Scientist: The target is maleylpyruvate isomerase, with this sequence: MTVPRIRTDDHSVVSGAADDATDRLLRTASGVRPDQIGGPSLLPGWTRGHVLAHVARNADALVRLLEGAREGRQADLYPSRDDRDREIEEGADRGPEEQAADLEDSAERLAEAVRSMPKKAWKFEIRLPDGRVFPAARIPWMRLSEVEYHHVDLGLDYAPGAWPQPFVAEEVESLVARFAAEEELPPVLLRDSGSGEEFRIGAAAGPAVTAQGPASALLAWLSGRADGSRLTVHRDGTPVAEPAAVLPELPPMR

The starting design is a minibinder of 65 residues: MDRRERFFESLSPEDQEWVERRYEEAAAEFGASEAFRARFYDFMIAAAEEAGNIRGVYRRFFFLV

Predicted complex (target, then binder):
């Protein structure tokens, strides 16, 4: 049985998935109580209010990139790192109703910018100051991943097991490709326990540790959202009692 | 002694070396400055206090910058 695939530059299909993910995030945000929103998220030093404010500002940042593409010019996600941090901090202390309204309004501005894109503008090559280069058609995927990962980061009921399968499948392949050539990373053979699909990361010498589990648990480990304790790990064919103690440290995703 | 120095000195020698290595890797990518170093160490303190696990969550720093 094969898992459905989404091409990350199929902006029409991906925009629909991002809208669905946003609807799920809004349902979560609408249920956050005033005594929860100022509590810690899974991102050290950020409250749940910080996470929600960030997702709202991310929508506006992506609108800036889309507007640049429409005009055939480069734009930045944010004018500076300090401006990004300030905008997030300014929005972080709001109550749940204000956070949910901002999240909904900012997502609608992004959706309108997507609907307004001329067909040719989707091919515009965006070049960010940090060296990333991609077509504007990738922007909906950037939004989908921001929403899905940060939905988990809230530290509420939405966990990696809830991630849509097509998102998980593509992100696993992307991160595996990212880590496959890492010459200092010890090799790990990964297995999706649902599909039987296998992947390899780490280009360092030596025998591979094996790790298997649901694709969502693989993604959670690969993306830094879990320590791998939910994976079944073997070293030299022998099961390991504490996967987190045996699995290698992964490099930063950037 | 300030808060960041107290934090650093509370770590084992192994963890001190690990934290500094992670800082150097981050600074190579984002640029070394006193402000960036302070931000990195404030994150590590929050990781210790909120998660009780600096190694398991350090990669989340890169979602914040």
């Amino acid at each position: 049985m094969t898992v459905p695939r989404i091409r990350t530059d199929d902006h029409s299909v991906v925009s629909g998935a991002a809208d669905d993910a946003t609807d799920r995030l809004l349902r979560t945000a609408s249920g956050v109580r005033p005594d929860q929103i100022g509590g810690p998220s899974l991102l050290p030093g950020w409250t749940r209010g910080h996470v929600l404010a960030h997702v709202a500002r991310n929508a506006d940042a992506l609108v800036r990139l889309l507007e640049g593409a429409r005009e055939g010019r480069q734009a930045d996600l944010y004018p500076s790192r300090d401006d990004r941090d300030r905008e997030i901090e300014e929005g972080a202390d709001r109550g749940p109703e204000e956070q949910a309204a901002d999240l909904e309004d900012s997502a609608e501005r992004l959706a309108e910018a997507v609907r307004s894109m001329p067909k040719k503008a989707w091919k515009f090559e965006i070049r960010l100051p940090d060296g990333r280069v991609f077509p504007a058609a990738r922007i909906p995927w950037m939004r989908l991943s921001e929403v899905e990962y940060h939905h988990v980061d809230l530290g509420l009921d939405y966990a990696p097991g809830a991630w849509p399968q097509p998102f998980v499948a593509e992100e696993v392949e992307s991160l595996v490709a990212r880590f496959a050539a890492e010459e200092e990373l010890p090799p790990v053979l990964l297995r999706d326990s649902g599909s039987g699909e296998e992947f390899r990361i780490g280009a360092a010498a030596g025998p591979a540790v094996t790790a298997q589990g649901p694709a969502s648990a693989l993604l959670a480990w690969l993306s830094g959202r879990a320590d791998g304790s939910r994976l079944t790990v073997h070293r030299d064919g022998t099961p390991v009692a504490e996967p987190a103690a045996v699995l290698p440290e992964l490099p930063p995703m950037r | 002694m300030d808060r960041r120095e107290r934090f650093f000195e509370s770590l084992s020698p192994e963890d001190q070396e690990w934290v500094e290595r992670r800082y150097e890797e981050a600074a190579a990518e984002f640029g070394a400055s006193e402000a960036f170093r302070a931000r990195f160490y404030d994150f590590m303190i929050a990781a210790a206090e909120e998660a009780g696990n600096i190694r398991g969550v350090y990669r989340r720093f890169f979602f914040l910058v």

How does it sit on the target?

Colleague: All the structures and outcomes here are computed predictions, untested by experiment. The binder's fourth helix, including Arg59, Arg60, Phe63 and Leu64, lies against target loops around Leu43, Gly224 and Pro252. Its third helix covers the target's Pro44 and reaches Asp85, while its second meets the target's tail at Glu249 and Arg254.

Scientist: Would changing the binder's glutamate 50 to arginine, in the third helix, likely compromise its hold?

Colleague: Yes, the predicted hold weakens. Glu50 hydrogen-bonds to the backbone of the target's Gly45, whereas arginine finds no lasting partner and the binder docks differently. A long, positive side chain may suit this spot poorly. The starting design remains the current lead.

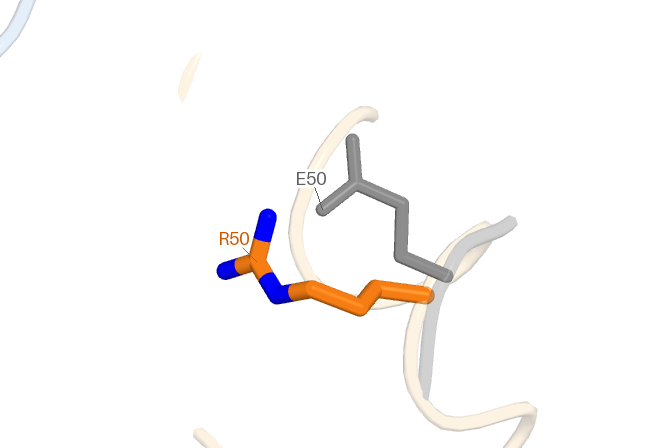
Glutamate 50 to arginine, with the old binder overlaid on the new pose, the old side chain gray and the new one orange; target residues, otherwise blue, are too distant to appear. Each close-up shows one of several predicted models, with close polar atoms joined by dashes; the text goes by what most predictions agree on, which may be fewer bonds.

Scientist: Does arginine 55 to leucine, in the loop before the binder's fourth helix, tend to improve or spoil binding?

Colleague: It tends to spoil it, in the predictions. Arg55 forms a salt bridge with the target's Glu249. Leucine has no charge to offer, makes no stable contact, and leaves the binder in another orientation.

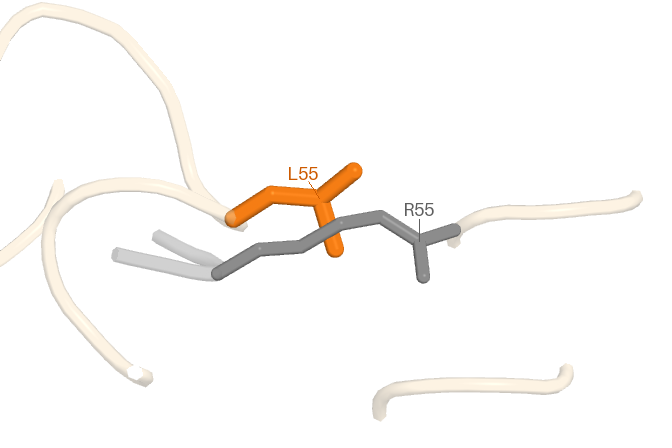
Arginine 55 to leucine, with the old binder overlaid on the new pose and no target residue near enough to draw.

Scientist: Is the mutant with arginine 22 to glutamate, in the second helix, a stronger or weaker binder than the current lead?

Colleague: Weaker, as modelled. Arg22 only grazes the target's Glu249, but glutamate puts a negative charge beside that acid, and the pose changes. Repulsion is a plausible cause.

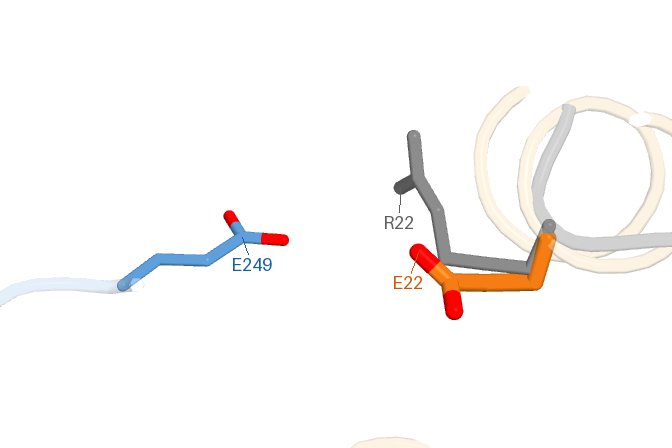
Arginine 22 to glutamate near the target's Glu249, with the old binder overlaid on the new pose.

Scientist: Tell me whether arginine 39 to asparagine, in the third helix, raises, lowers or preserves binding.

Colleague: It lowers predicted binding sharply. Arg39 forms a salt bridge with the target's Asp85, despite lying near the target's positive Arg81 and Arg84. With short, neutral asparagine, the binder cannot be placed reliably. That suggests the charge pair matters, though there are no trustworthy new contacts to examine.

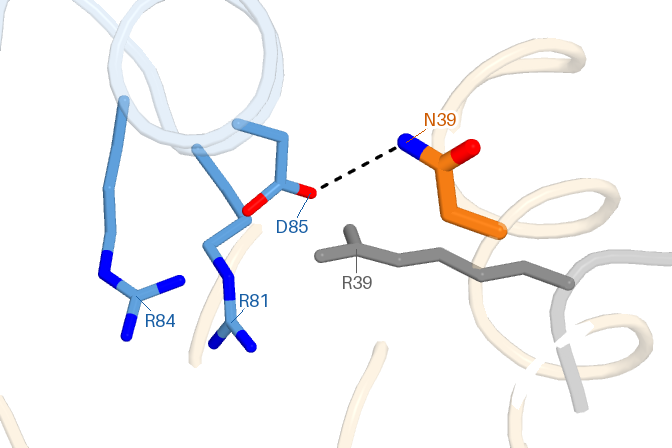
Arginine 39 to asparagine, with the target's Arg81, Arg84 and Asp85.

Scientist: Suppose we change leucine 64 to lysine, in the fourth helix. Would this become a poorer binder?

Colleague: Yes, a poorer one is predicted. Leu64 rests against the target's Leu43 and Trp46, with a backbone hydrogen bond to Arg84. The mutant docks differently, with lysine against the target's Ser145, Tyr149 and Met253, a backbone hydrogen bond to Glu146 and a salt bridge to Glu171. The original nonpolar patch probably accommodates a charge badly, and new contacts need not mean a better design.

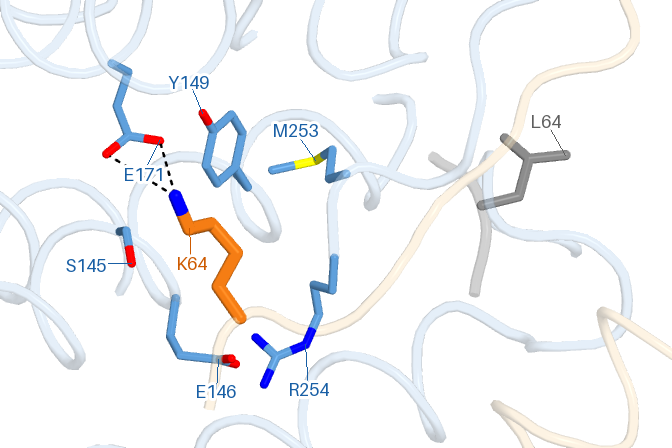
Leucine 64 to lysine, with the old binder overlaid on the new pose and target residues including Ser145, Glu146, Tyr149 and Glu171.

Scientist: Verdict on glutamate 50 to leucine?

Colleague: Neutral for predicted binding. The hydrogen bond to the target's Gly45 gives way to packing against its Leu42 and Pro44. Nonpolar contact seems to compensate, so losing that bond may not be the whole explanation for arginine's result here. The current lead keeps glutamate.

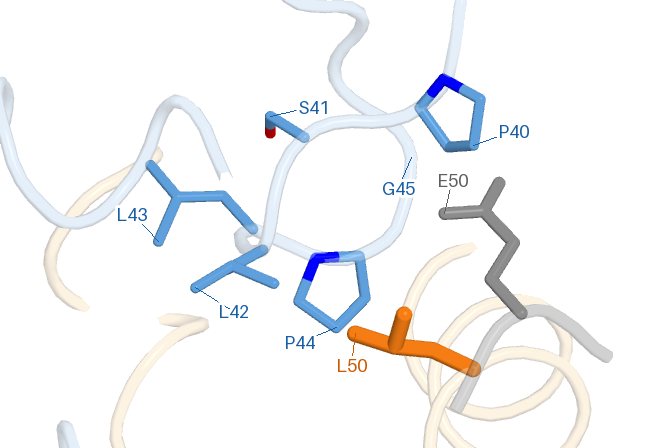
Glutamate 50 to leucine beside the target's Pro40 through Gly45.

Scientist: Would tyrosine 58 to leucine, in the fourth helix, likely loosen the binder's hold?

Colleague: Yes, a looser hold is expected. Tyr58 just brushes the target's Pro252; leucine has no consistent contact, and the binder sits differently. So faint a contact doesn't readily explain the loss.

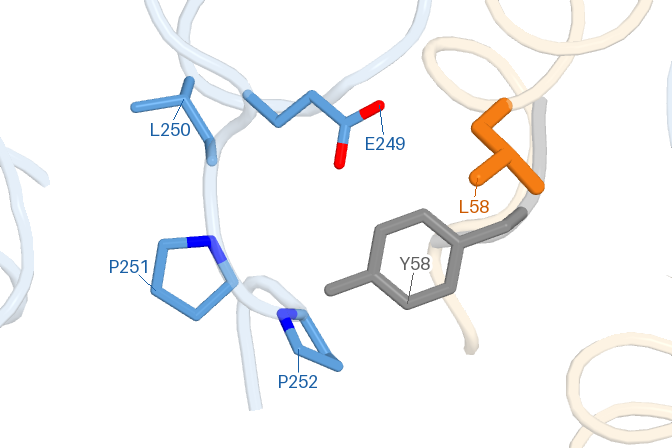
Tyrosine 58 to leucine, with the target's Glu249, Leu250, Pro251 and Pro252.

Scientist: Does phenylalanine 30 to aspartate, in the second helix, tend to help or harm binding?

Colleague: It harms predicted binding severely. Phe30 lies against the target's Arg254, and with aspartate no dependable docking emerges. An acid might look like a natural partner for arginine, but the ring's broad surface may matter more, either at the interface or within the binder's fold.

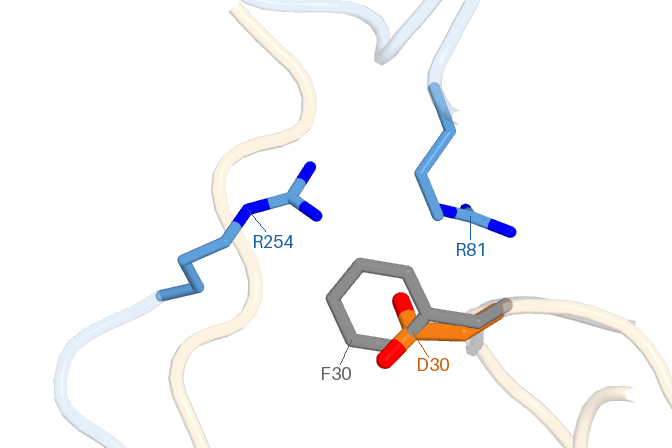
Phenylalanine 30 to aspartate, with the mutant overlaid on the earlier pose beside the target's Arg81 and Arg254.

Scientist: Is the mutant with arginine 60 to histidine, in the fourth helix, stronger or weaker than the current lead?

Colleague: Far weaker, by prediction. Arg60 hydrogen-bonds to the target backbone at Leu42 and Gly224 while lying along Leu43 and Pro44. Histidine keeps only the Gly224 bond, the binder shifts, and its Leu64 loses contact with the target's Leu43. Histidine appears too short to span both loops.

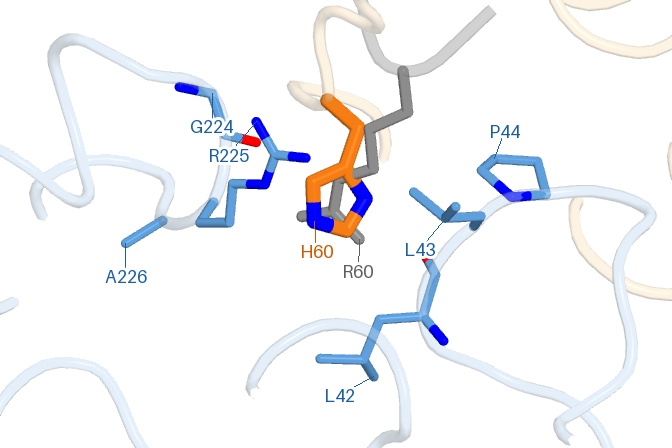
Arginine 60 to histidine, with the target's Leu42 through Pro44 and Gly224 through Ala226.

Scientist: Does glutamate 29 to leucine, in the second helix, raise, lower or preserve binding?

Colleague: It lowers computed binding. Glu29 forms a salt bridge with the target's Arg254. In the mutant's altered pose, Leu29 instead makes a backbone hydrogen bond to the target's Arg84. Either the lost bridge or the added nonpolar surface could be responsible.

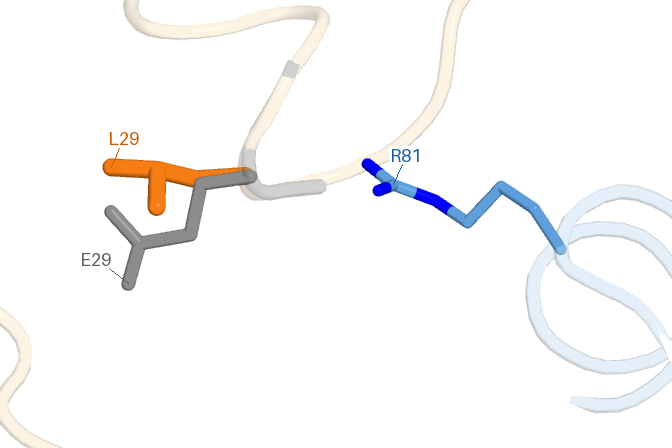
Glutamate 29 to leucine near the target's Arg81, with the old binder overlaid on the new pose.

Scientist: Suppose the fourth helix carries arginine 59 to lysine. Would the binder be poorer?

Colleague: Yes, much poorer in the predictions. Arg59 hydrogen-bonds to the target backbone at Trp221, Leu222 and Pro251 and leans on Leu250. Lysine sustains none of this. The binder shifts, also losing its Arg55 bridge to the target's Glu249 and its Phe63 backbone bond to Arg84. Charge alone seems insufficient: arginine's branched tip can donate hydrogen bonds across a wider span.

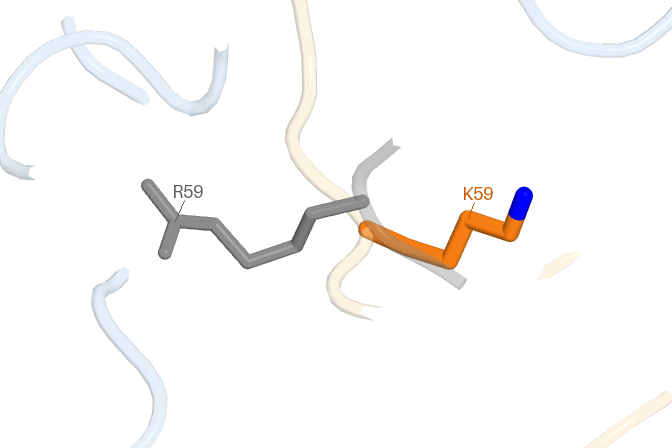
Arginine 59 to lysine, with the old binder overlaid on the new pose and no target residue within drawing range.

Scientist: Verdict on glutamate 29 to aspartate?

Colleague: Neutral, as modelled. The shorter acid loses the bridge to the target's Arg254 and gains no regular partner. The bridge therefore looks dispensable, and leucine's trouble may have come from losing polarity or negative charge. The current lead is still the starting design.

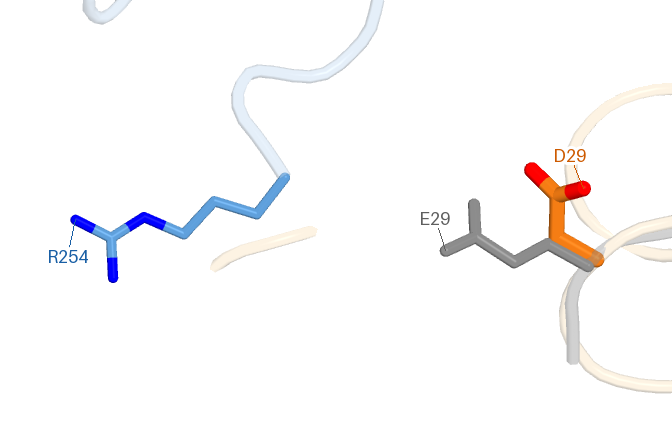
Glutamate 29 to aspartate, with the target's Arg254.

Scientist: Would arginine 55 to valine likely compromise the hold?

Colleague: Yes, it is predicted to. Like leucine in this binder loop, valine gives up the salt bridge to the target's Glu249, holds on to nothing in its place, and comes with a different pose. Both mutants point to the value of that charge pair.

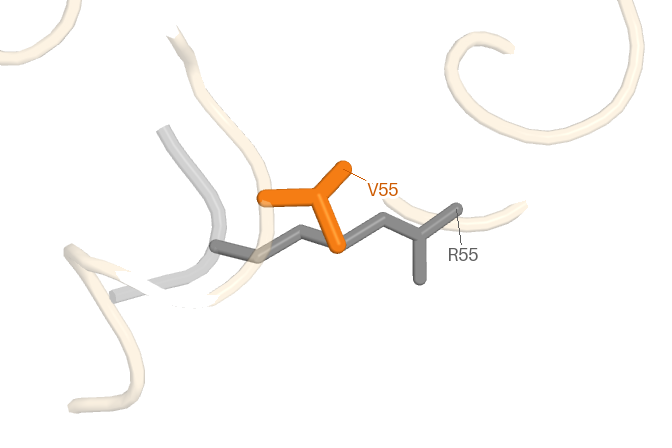
Arginine 55 to valine, with the old binder overlaid on the new pose and no target residue close enough to show.

Scientist: Does tryptophan 18 to phenylalanine, in the second helix, tend to improve or spoil binding?

Colleague: It spoils predicted binding badly. Trp18 hydrogen-bonds to the target's Glu249, while phenylalanine, lacking the ring NH, merely rests against it. The binder's Tyr58 and Arg59 gain hydrogen bonds to the target backbone at Leu250, and Arg60 to that at Arg225, yet these apparently cannot make up for tryptophan's donor or its larger ring.

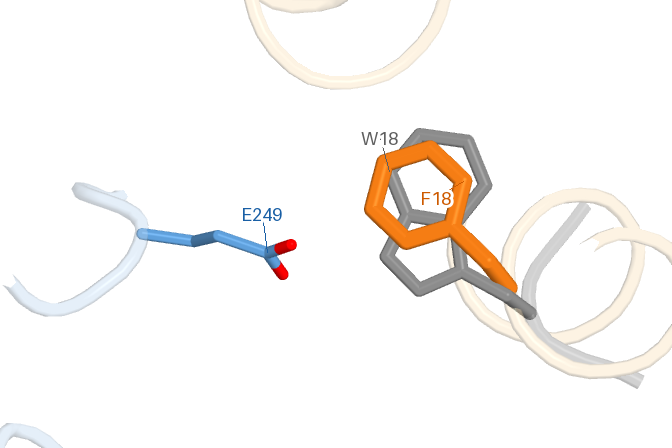
Tryptophan 18 to phenylalanine, with the target's Glu249.

Scientist: Is the mutant with arginine 39 to lysine a stronger or weaker binder than the current lead?

Colleague: Stronger, by prediction. Lysine keeps the salt bridge to the target's Asp85 without arginine's close approach to Arg81 and Arg84. It probably retains the attraction with less repulsion, whereas asparagine offers no charge at all. The binder's Glu29 loses its bridge to the target's Arg254, again suggesting that bridge is optional. This mutant becomes the current lead.

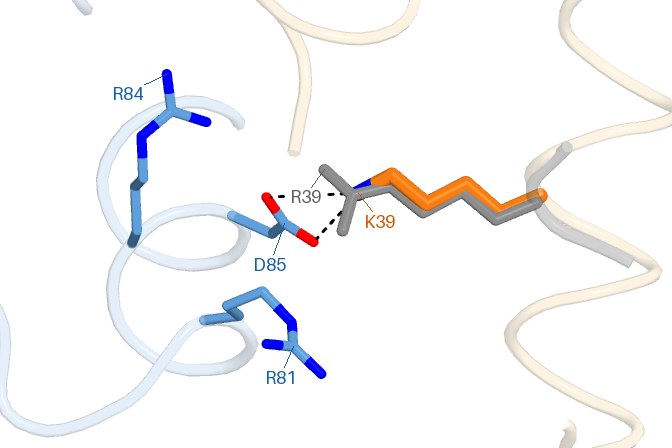
Arginine 39 to lysine, with the target's Arg81, Arg84 and Asp85.

Scientist: With Lys39 in place, tell me whether leucine 64 to threonine raises, lowers or preserves binding.

Colleague: It raises predicted binding. Threonine keeps leucine's contacts with the target's Leu43 and Trp46 and the backbone bond to Arg84. The binder's Val65 gains a backbone hydrogen bond to Arg84 too, and its Arg59 now nestles against the target's Pro251. A smaller, uncharged side chain may let the helix end settle closer. The current lead now carries both Lys39 and Thr64.

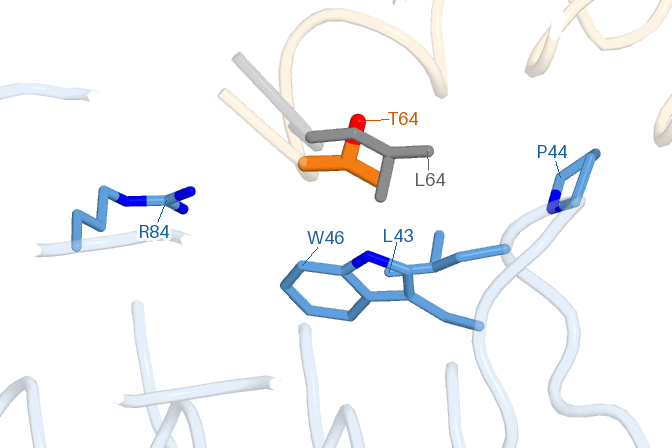
Leucine 64 to threonine, with the target's Leu43, Pro44, Trp46 and Arg84.

Scientist: Suppose we add valine 57 to tyrosine, in the loop before the fourth helix. Would that make a poorer binder?

Colleague: Yes, a poorer one is expected. Both side chains lie against the target's Pro44, so the contacts don't explain the difference, though tyrosine's bulk might be awkward there. Valine stays.

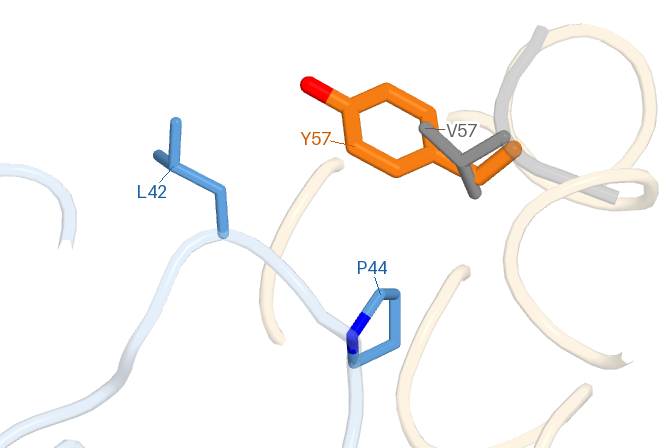
Valine 57 to tyrosine, with the target's Leu42 and Pro44.

Scientist: Verdict on glutamate 50 to arginine, this time alongside Lys39 and Thr64?

Colleague: Strongly detrimental to predicted binding. The hydrogen bond to the target's Gly45 again disappears, with no lasting contact to replace it. The binder shifts, and although its Trp18 gains packing against the target's Glu249, that does not rescue it. Arginine seems ill suited here in either background, so glutamate stays.

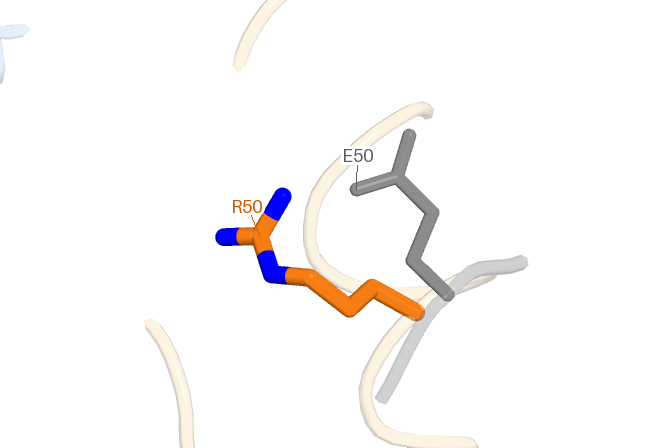
Glutamate 50 to arginine, with the old binder overlaid on the new pose and no target residue near enough to appear.

Scientist: Which design comes out best overall?

Colleague: The one combining arginine 39 to lysine with leucine 64 to threonine. It is predicted to bind far better than the starting design, with a confidently modelled interface. Its sequence is: MDRRERFFESLSPEDQEWVERRYEEAAAEFGASEAFRAKFYDFMIAAAEEAGNIRGVYRRFFFTV

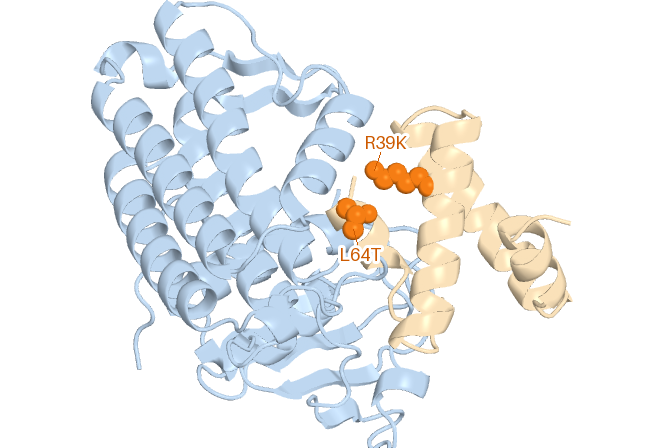
The whole final complex, with the target pale blue, the binder pale orange, and the changed side chains, Lys39 and Thr64, as orange spheres.

Scientist: What does this target want from a binder, then?

Colleague: The predictions favor arginines at binder positions 59 and 60, reaching the target's backbone around Trp221, Leu222, Gly224 and Leu42. They favor Trp18 as a hydrogen-bond donor and Arg55 as a positive partner for the target's Glu249. At binder position 39 they prefer lysine, which pairs with the target's Asp85 while staying clear of the neighbouring arginines.

Around these polar anchors, the modelled binder covers the target's Pro44 with Phe43, Ala46, Ala47 and a compact Val57. Its Phe62 meets the target's Pro252, and its Phe63 meets Leu43, Arg225 and Met253. Small, uncharged threonine is favored at binder position 64. So are the rings of Tyr58 and Phe30, the latter lying against the target's Arg81 in the final design.

There is some latitude at binder position 29, where either acid serves, and at 50, where glutamate or leucine does. The predictions argue against leucine at 29, positive charge at 50 or 64, acids at 22 or 30, nonpolar replacements at 55 and a bulky ring at 57. They also warn against seemingly mild swaps that sacrifice anchoring hydrogen bonds: phenylalanine at 18, lysine at 59 and histidine at 60.